# Shaping a helical minibinder against mannose-6-phosphate isomerase

The target was a mannose-6-phosphate isomerase from Thermoprotei, or possibly one domain of it.

Target sequence: MKFGNYADVPPQDVSALLPGTSGVTVQWLVSKADGSDKIALRRFVVKPHGVMPYHRHKYVEAVYIIKGTLKVTINGVTKVLKAGDFFYTGPYEPHSIENPSDEESVFICAISYEDDMSLQPVNA

The starting binder was a 68-residue minibinder with two helices.

Starting sequence: SNMTARELYEIFMRLFQHHNETFQAYEKAMREHGDSARSRQLKIQLDDLTKQANYYFDAYRRQRRREQ

Predicted complex (target, then binder):
């Protein structure tokens, strides 16, 4: 059981987890450390022009945009999304995220725990 | 030297792979032994790989813009 507020969770630089990333932090709100063996809930902050490079992984993601604008590419299809929009990436679907604006963007991300949590680069 | 965007991206991909392998080893060392000589050594390597990967990805982005 866990209650909390994101303001009490130290942010981590995403570049340590996803090479090539700039201007992005993550907060692990709920994870295996809390006894959640099936899902994690994460909060991402993307600074103006921040980027998460194209990558893929076995675990799935469901994303809800809290604030701002994000340019999202999934399987080569690019959309510009804003607060209230959502997206889903299935197993190994390659994706990238960037903030094209001059304002901070925030999204919530739910992921599955899988037997392989590694990230893979995608051929350009 | 004048590297193409493709060549820069290929270097980035190799660094990305090496970073992921090192990250998995670091996580395993932390789970099994916590802060140790092994985990500290892997952290130094991981930080260096992160810096290199970011350098080549930034170089790739700049070169790609020139080629478009």
């Amino acid at each position: 059981m866990k209650f909390g507020n994101y303001a009490d969770v130290p942010p981590q630089d995403v570049s340590a987890l996803l090479p090539g990333t700039s201007g992005v932090t993550v907060q692990w709100l709920v994870s295996k450390a809390d006894g959640s063996d099936k899902i994690a809930l994460r909060r991402f902050v993307v600074k103006p022009h921040g980027v998460m490079p194209y990558h893929r992984h076995k675990y799935v993601e469901a994303v809800y945009i809290i604030k701002g604008t994000l340019k999202v590419t999934i399987n080569g299809v690019t959309k510009v999304l804003k607060a209230g929009d959502f997206f889903y990436t299935g197993p190994y679907e390659p994706h990238s995220i960037e903030n094209p604006s001059d304002e901070e963007s925030v999204f919530i991300c739910a992921i599955s725990y899988e037997d392989d949590m590694s990230l893979q680069p995608v051929n350009a | 030297s004048n590297m193409t965007a493709r060549e820069l991206y290929e270097i980035f991909m190799r660094l990305f792979q090496h970073h992921n392998e090192t990250f998995q080893a670091y996580e395993k060392a932390m789970r099994e032994h916590g802060d140790s000589a092994r985990s500290r050594q892997l952290k130094i390597q991981l930080d260096d790989l992160t810096k290199q990967a970011n350098y080549y990805f930034d170089a790739y982005r700049r070169q790609r813009r020139r080629e478009q």

The site comprised mainly three stretches of the target: Ser15 to Ser22, where a helix ran into a loop bearing Pro19 and Gly20; His49 to His55, a strand and loop; and the tail, Ser118 to Ala124. All structures and effects on binding were computed, not measured.

## The two helices and the target's loops

The first design swapped binder Phe12 to Thr in helix 1 and Thr50 to His in helix 2. Predicted binding was far worse than that of the starting design, which remained the running best. Phe12 had rested against target Pro19, Gly20 and Pro53, and Thr50 against Ser15. The variant had no reliable pose. Lost aromatic surface was a plausible cause, but neither swap was isolated.

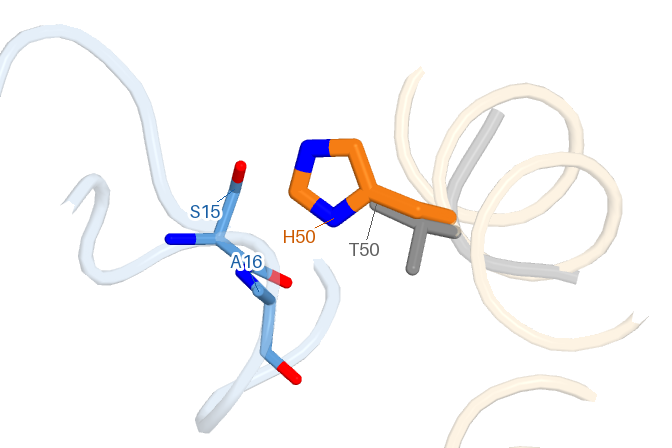
Thr50 to His, overlaid on the earlier pose near target Ser15 and Ala16, with the old side chain gray, the new one orange and target residues blue. Here and below, any dashes link polar atoms that lie close in one sampled model; the text goes by what most predictions agree on, which may be fewer bonds.

Binder Phe57, in helix 2, was swapped to Leu, and the modelled grip was far looser than before. The ring had spanned target Gly20 and Pro53, and without it the binder could not be placed confidently. Leucine, although hydrophobic, probably lacked the flat face needed to cover the exposed backbone at a glycine.

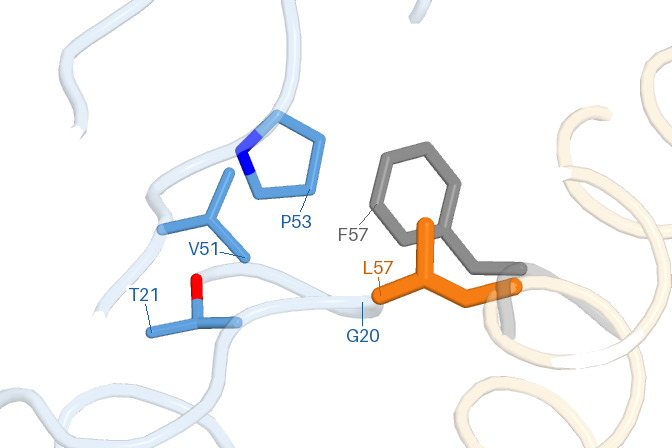
Phe57 to Leu, overlaid on the earlier pose near target Gly20, Val51 and Pro53.

Swapping binder Phe16 to Leu and Gln17 to Leu, both in helix 1, gave a design predicted to fall far below the running best. Phe16 had nestled among target Leu18, Pro19, His55, Leu119, Gln120 and Pro121, whereas Gln17 only grazed Pro121. No dependable pose emerged. Because Phe16 linked all three stretches, its loss was the likelier cause.

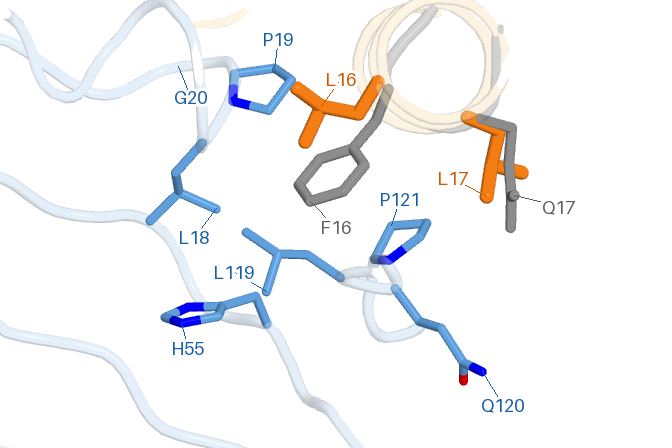
Phe16 to Leu and Gln17 to Leu, overlaid on the earlier pose near target Pro19, His55 and Pro121.

After binder Met13 to Val and His19 to Trp in helix 1, predicted binding was better than that of the running best. Met13 had reached target Pro121, Val122 and Asn123; valine kept only Pro121. Trp19 gave up histidine's hydrogen bond to the target Ala16 backbone but still covered Leu17 and Pro19, nonpolar residues that may have suited its larger ring.

Elsewhere, binder Phe57 and Arg61 gained contact with target Val51, and Arg61 formed a salt bridge with target Glu98. Binder Tyr9 and Thr50 lost their packing against target Asn123 and Ser15, respectively. Neither swap could be credited alone, and both were carried forward.

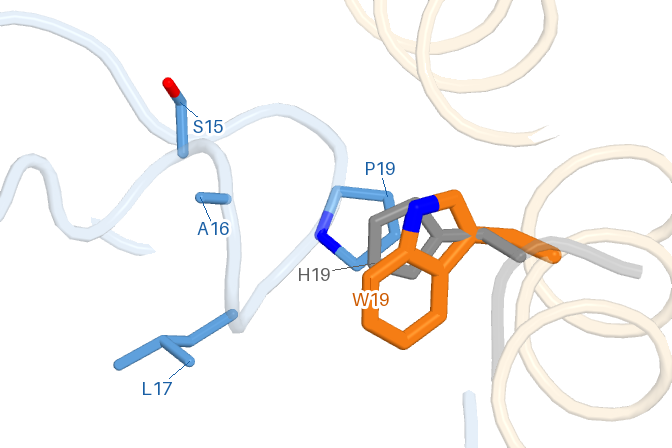
His19 to Trp beside target Ala16, Leu17 and Pro19.

With binder Asn20 to Asp in helix 1 and Arg61 to Thr in helix 2, the expected grip was far looser. Asn20 had hydrogen-bonded to the target Leu119 backbone, while Arg61 met Val51 and Glu98. The new pose was uncertain, but either swap could have hurt: aspartate lacks the amide's hydrogen-bond donor, and threonine lacks arginine's reach and charge.

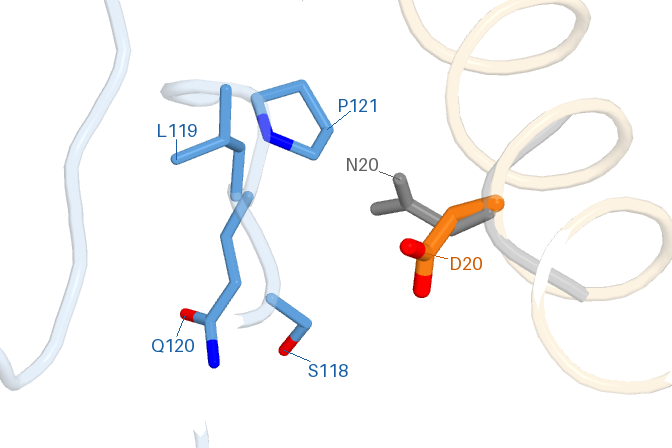
Asn20 to Asp, overlaid on the earlier pose near target Ser118 to Pro121.

Binder Phe12 to Tyr and Arg62 to Ala were predicted to be level with the running best and were not kept. Tyr12 stayed against target Pro19 and hydrogen-bonded to its backbone, but left Gly20 and Pro53, while binder Phe16 lost target His55. Position 62, in helix 2, made no lasting contact in either form. The new bond may have offset the lost packing.

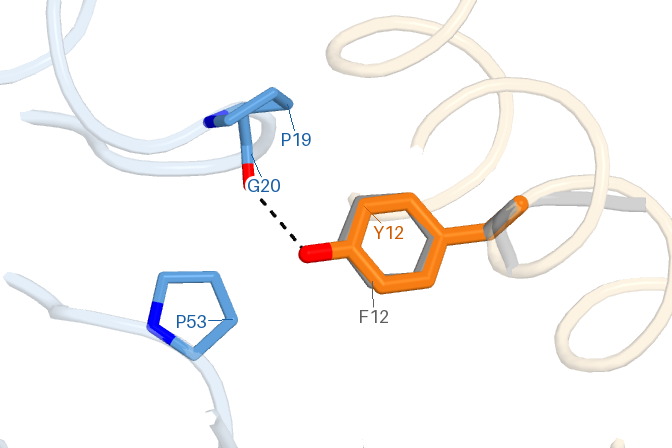
Phe12 to Tyr beside target Pro19, Gly20 and Pro53.

After binder Phe16 to Val, computed binding was far worse than that of the running best. No trustworthy pose was found. Short, branched valine presumably could not fill the space between target Leu18, His55 and the tail.

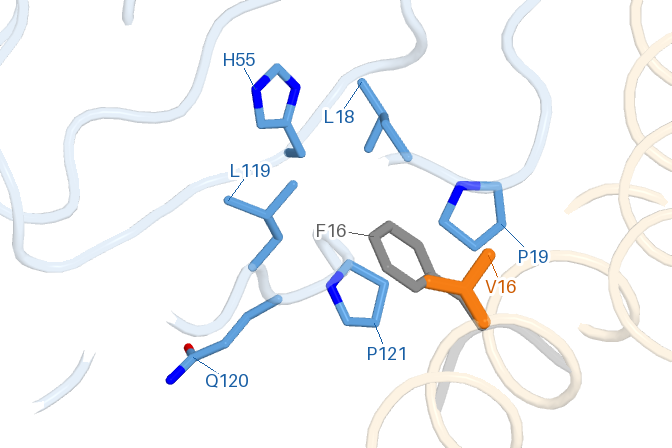
Phe16 to Val, overlaid on the earlier pose near target Leu18, His55 and Leu119.

## The rim and its surroundings

Binder Asn54, in helix 2, was swapped to Lys, and the predicted grip was tighter than before. Asparagine had hydrogen-bonded to the target Gly20 backbone, whereas lysine only brushed Gly20, Thr21 and Ser22. Binder Ala53 gained contact with target Pro19, so the helix may have settled more snugly, although the contacts did not fully explain the gain. Lys54 joined Val13 and Trp19 in the running best.

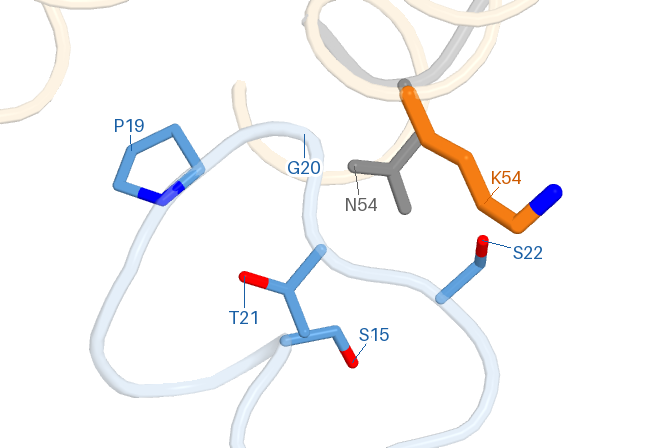
Asn54 to Lys beside target Gly20, Thr21 and Ser22.

For binder Glu10 to Gln in helix 1 and Ala37 to Pro in helix 2, the prediction was level with the running best. A glancing contact between position 10 and target Ala124 disappeared, position 37 never engaged the target steadily, and binder Thr50 regained packing against target Ser15. These peripheral changes apparently mattered little, and neither swap was retained.

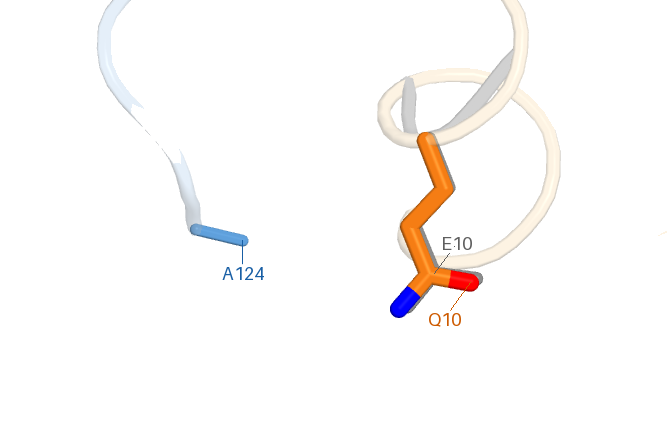
Glu10 to Gln near target Ala124.

After binder Trp19 to Val and Arg61 to Val, modelled binding was far worse than that of the running best. Trp19 had covered target Leu17 and Pro19, and Arg61, by then without its salt bridge, had leaned on Val51. The variant's placement was unreliable. Both swaps shortened a contacting side chain, and either might have been responsible.

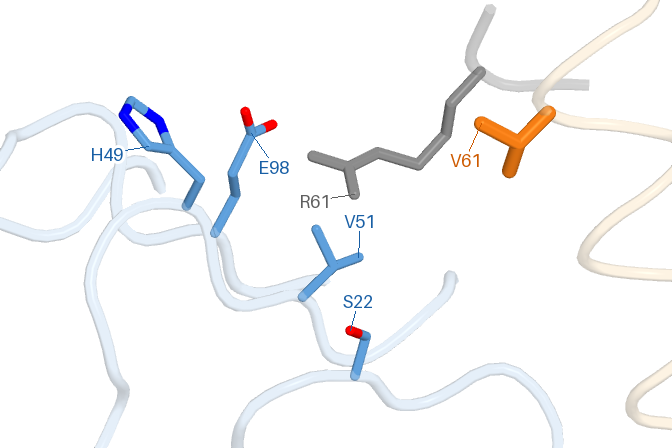
Arg61 to Val near target His49, Val51 and Glu98.

With binder His33 to Gly in helix 1, the computed grip was no tighter or looser than before. Neither residue held a steady contact with the target, which probably explained the tolerance. The running best kept His33.

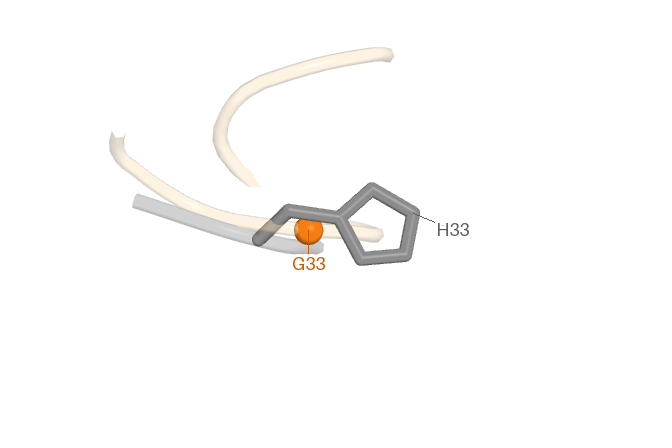
His33 to Gly, with no target residue close enough to draw.

Binder Thr50 to Glu was predicted to be level with the running best and was not adopted. Threonine had skimmed target Ser15, and glutamate skimmed Ser15 and Ala16. At this edge, the added charge could probably stay in water.

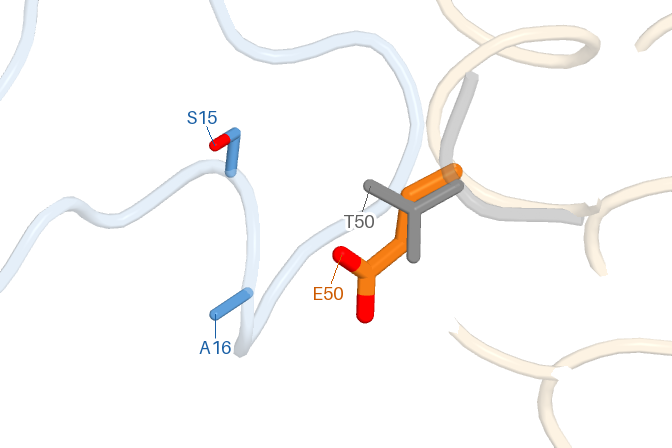
Thr50 to Glu beside target Ser15 and Ala16.

## The rings around target Pro19 and Gly20

After binder Phe57 to Arg, expected binding was far worse than that of the running best. The ring had lain across target Gly20, Val51 and Pro53, and the variant found no convincing pose. Charge may have suited this nonpolar patch poorly, but the earlier leucine result suggested that ring shape mattered too.

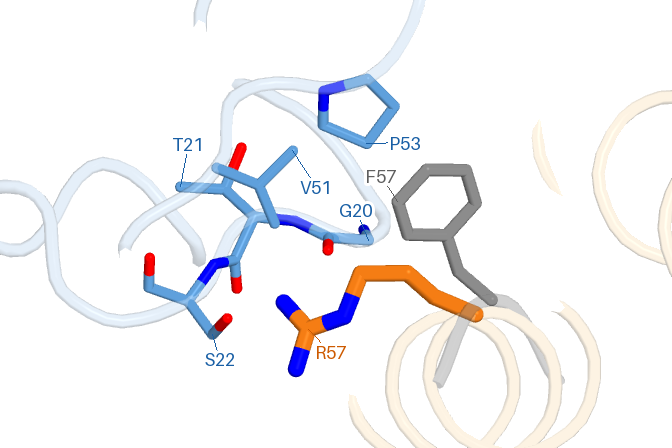
Phe57 to Arg, overlaid on the earlier pose near target Gly20, Val51 and Pro53.

Swapping binder Phe16 to Met made the predicted grip far looser. The pose was too uncertain to assign new contacts. A flexible, narrow side chain apparently could not replace a rigid ring between target Pro19, His55 and Pro121.

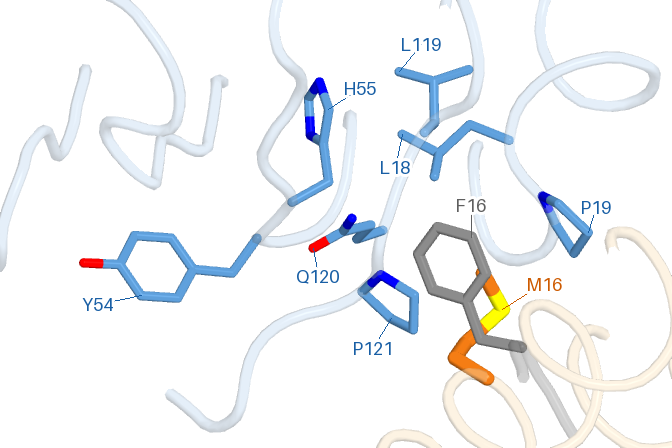
Phe16 to Met among target Pro19, His55 and Pro121.

The design with binder Trp19 to Phe and Ala53 to Tyr was computed to lie far below the running best. Both original residues had touched target Pro19, with Trp19 also covering Leu17, and the variant could not be positioned reliably. The smaller ring may have covered too little, or tyrosine may have crowded the loop.

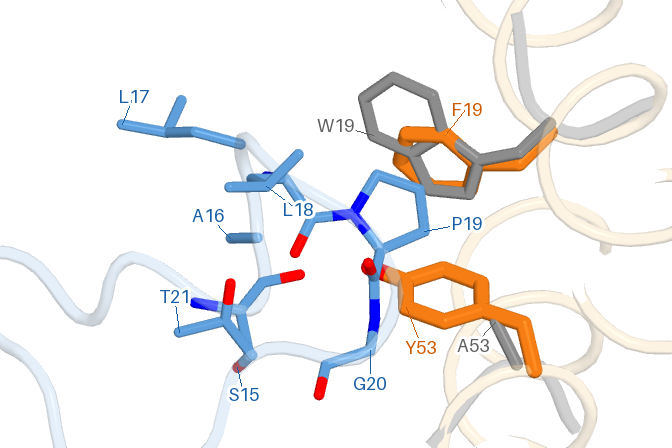
Trp19 to Phe and Ala53 to Tyr, overlaid on the earlier pose near target Leu17, Pro19 and Gly20.

After binder Phe16 to Trp and Ala53 to Ile, predicted binding was far worse than that of the running best. Trp16 kept all of phenylalanine's partners and added a hydrogen bond to the target Leu119 backbone, and Ile53 still met target Pro19. However, binder Phe12 lost target Pro19 and Gly20, and binder Trp19 lost target Leu17. Extra bulk at either position may have lifted these neighbours away.

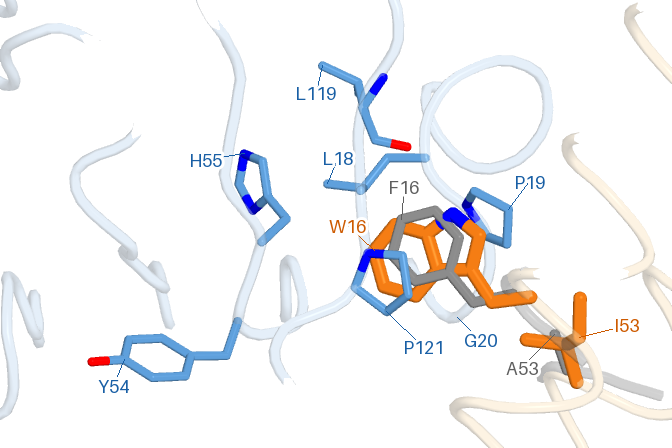
Phe16 to Trp and Ala53 to Ile among target Pro19, His55 and Leu119.

With binder Phe16 to Leu alone, the modelled grip was far looser than before. No credible pose replaced the ring's contacts with the three target stretches. This swap had earlier been paired with Gln17 to Leu, and it now proved sufficient for a large predicted loss.

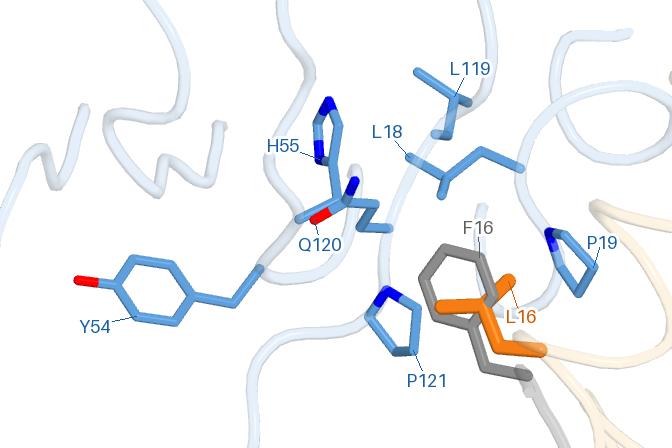
Phe16 to Leu among target Leu18, His55 and Pro121.

## The whole interface

The best design carried Met13 to Val, His19 to Trp and Asn54 to Lys. It was predicted to bind far better than the starting design, with a confidently modelled interface.

Final sequence: SNMTARELYEIFVRLFQHWNETFQAYEKAMREHGDSARSRQLKIQLDDLTKQAKYYFDAYRRQRRREQ

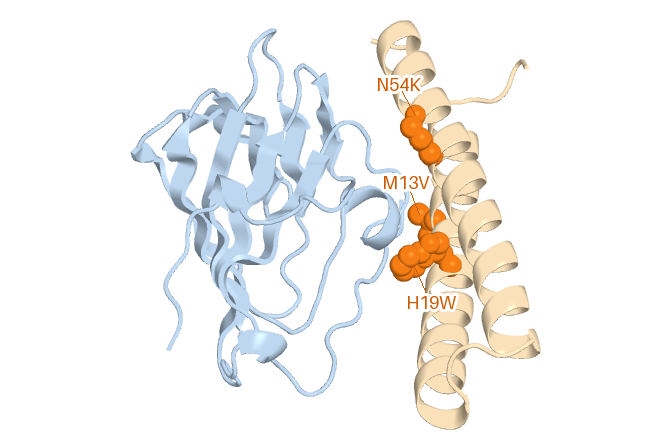
The final complex, with the target pale blue, the binder pale orange and side chains that differ from the start as orange spheres.

The predictions favored closely fitted rings over the target's proline-rich loops. Binder Phe16 was central, and Leu, Val and Met could not replace it. Phe57 covered target Gly20, Val51 and Pro53 and tolerated neither Leu nor Arg, while position 12 appeared to accept Phe or Tyr. Trp19 over target Leu17 and Pro19, and Val13 against target Pro121, were favored as a pair.

Around this core, the favored binder had a small Ala53, Lys rather than Asn at 54, a long Arg61 reaching target Val51, and hydrogen bonds from Tyr9 and Asn20 to the backbone of the target's tail. Swaps at positions with little contact were generally neutral. The predictions argued against removing the central rings and, less certainly because the swaps were paired, against enlarging positions 16 and 53, shortening 19 and 61, or placing an acid at 20.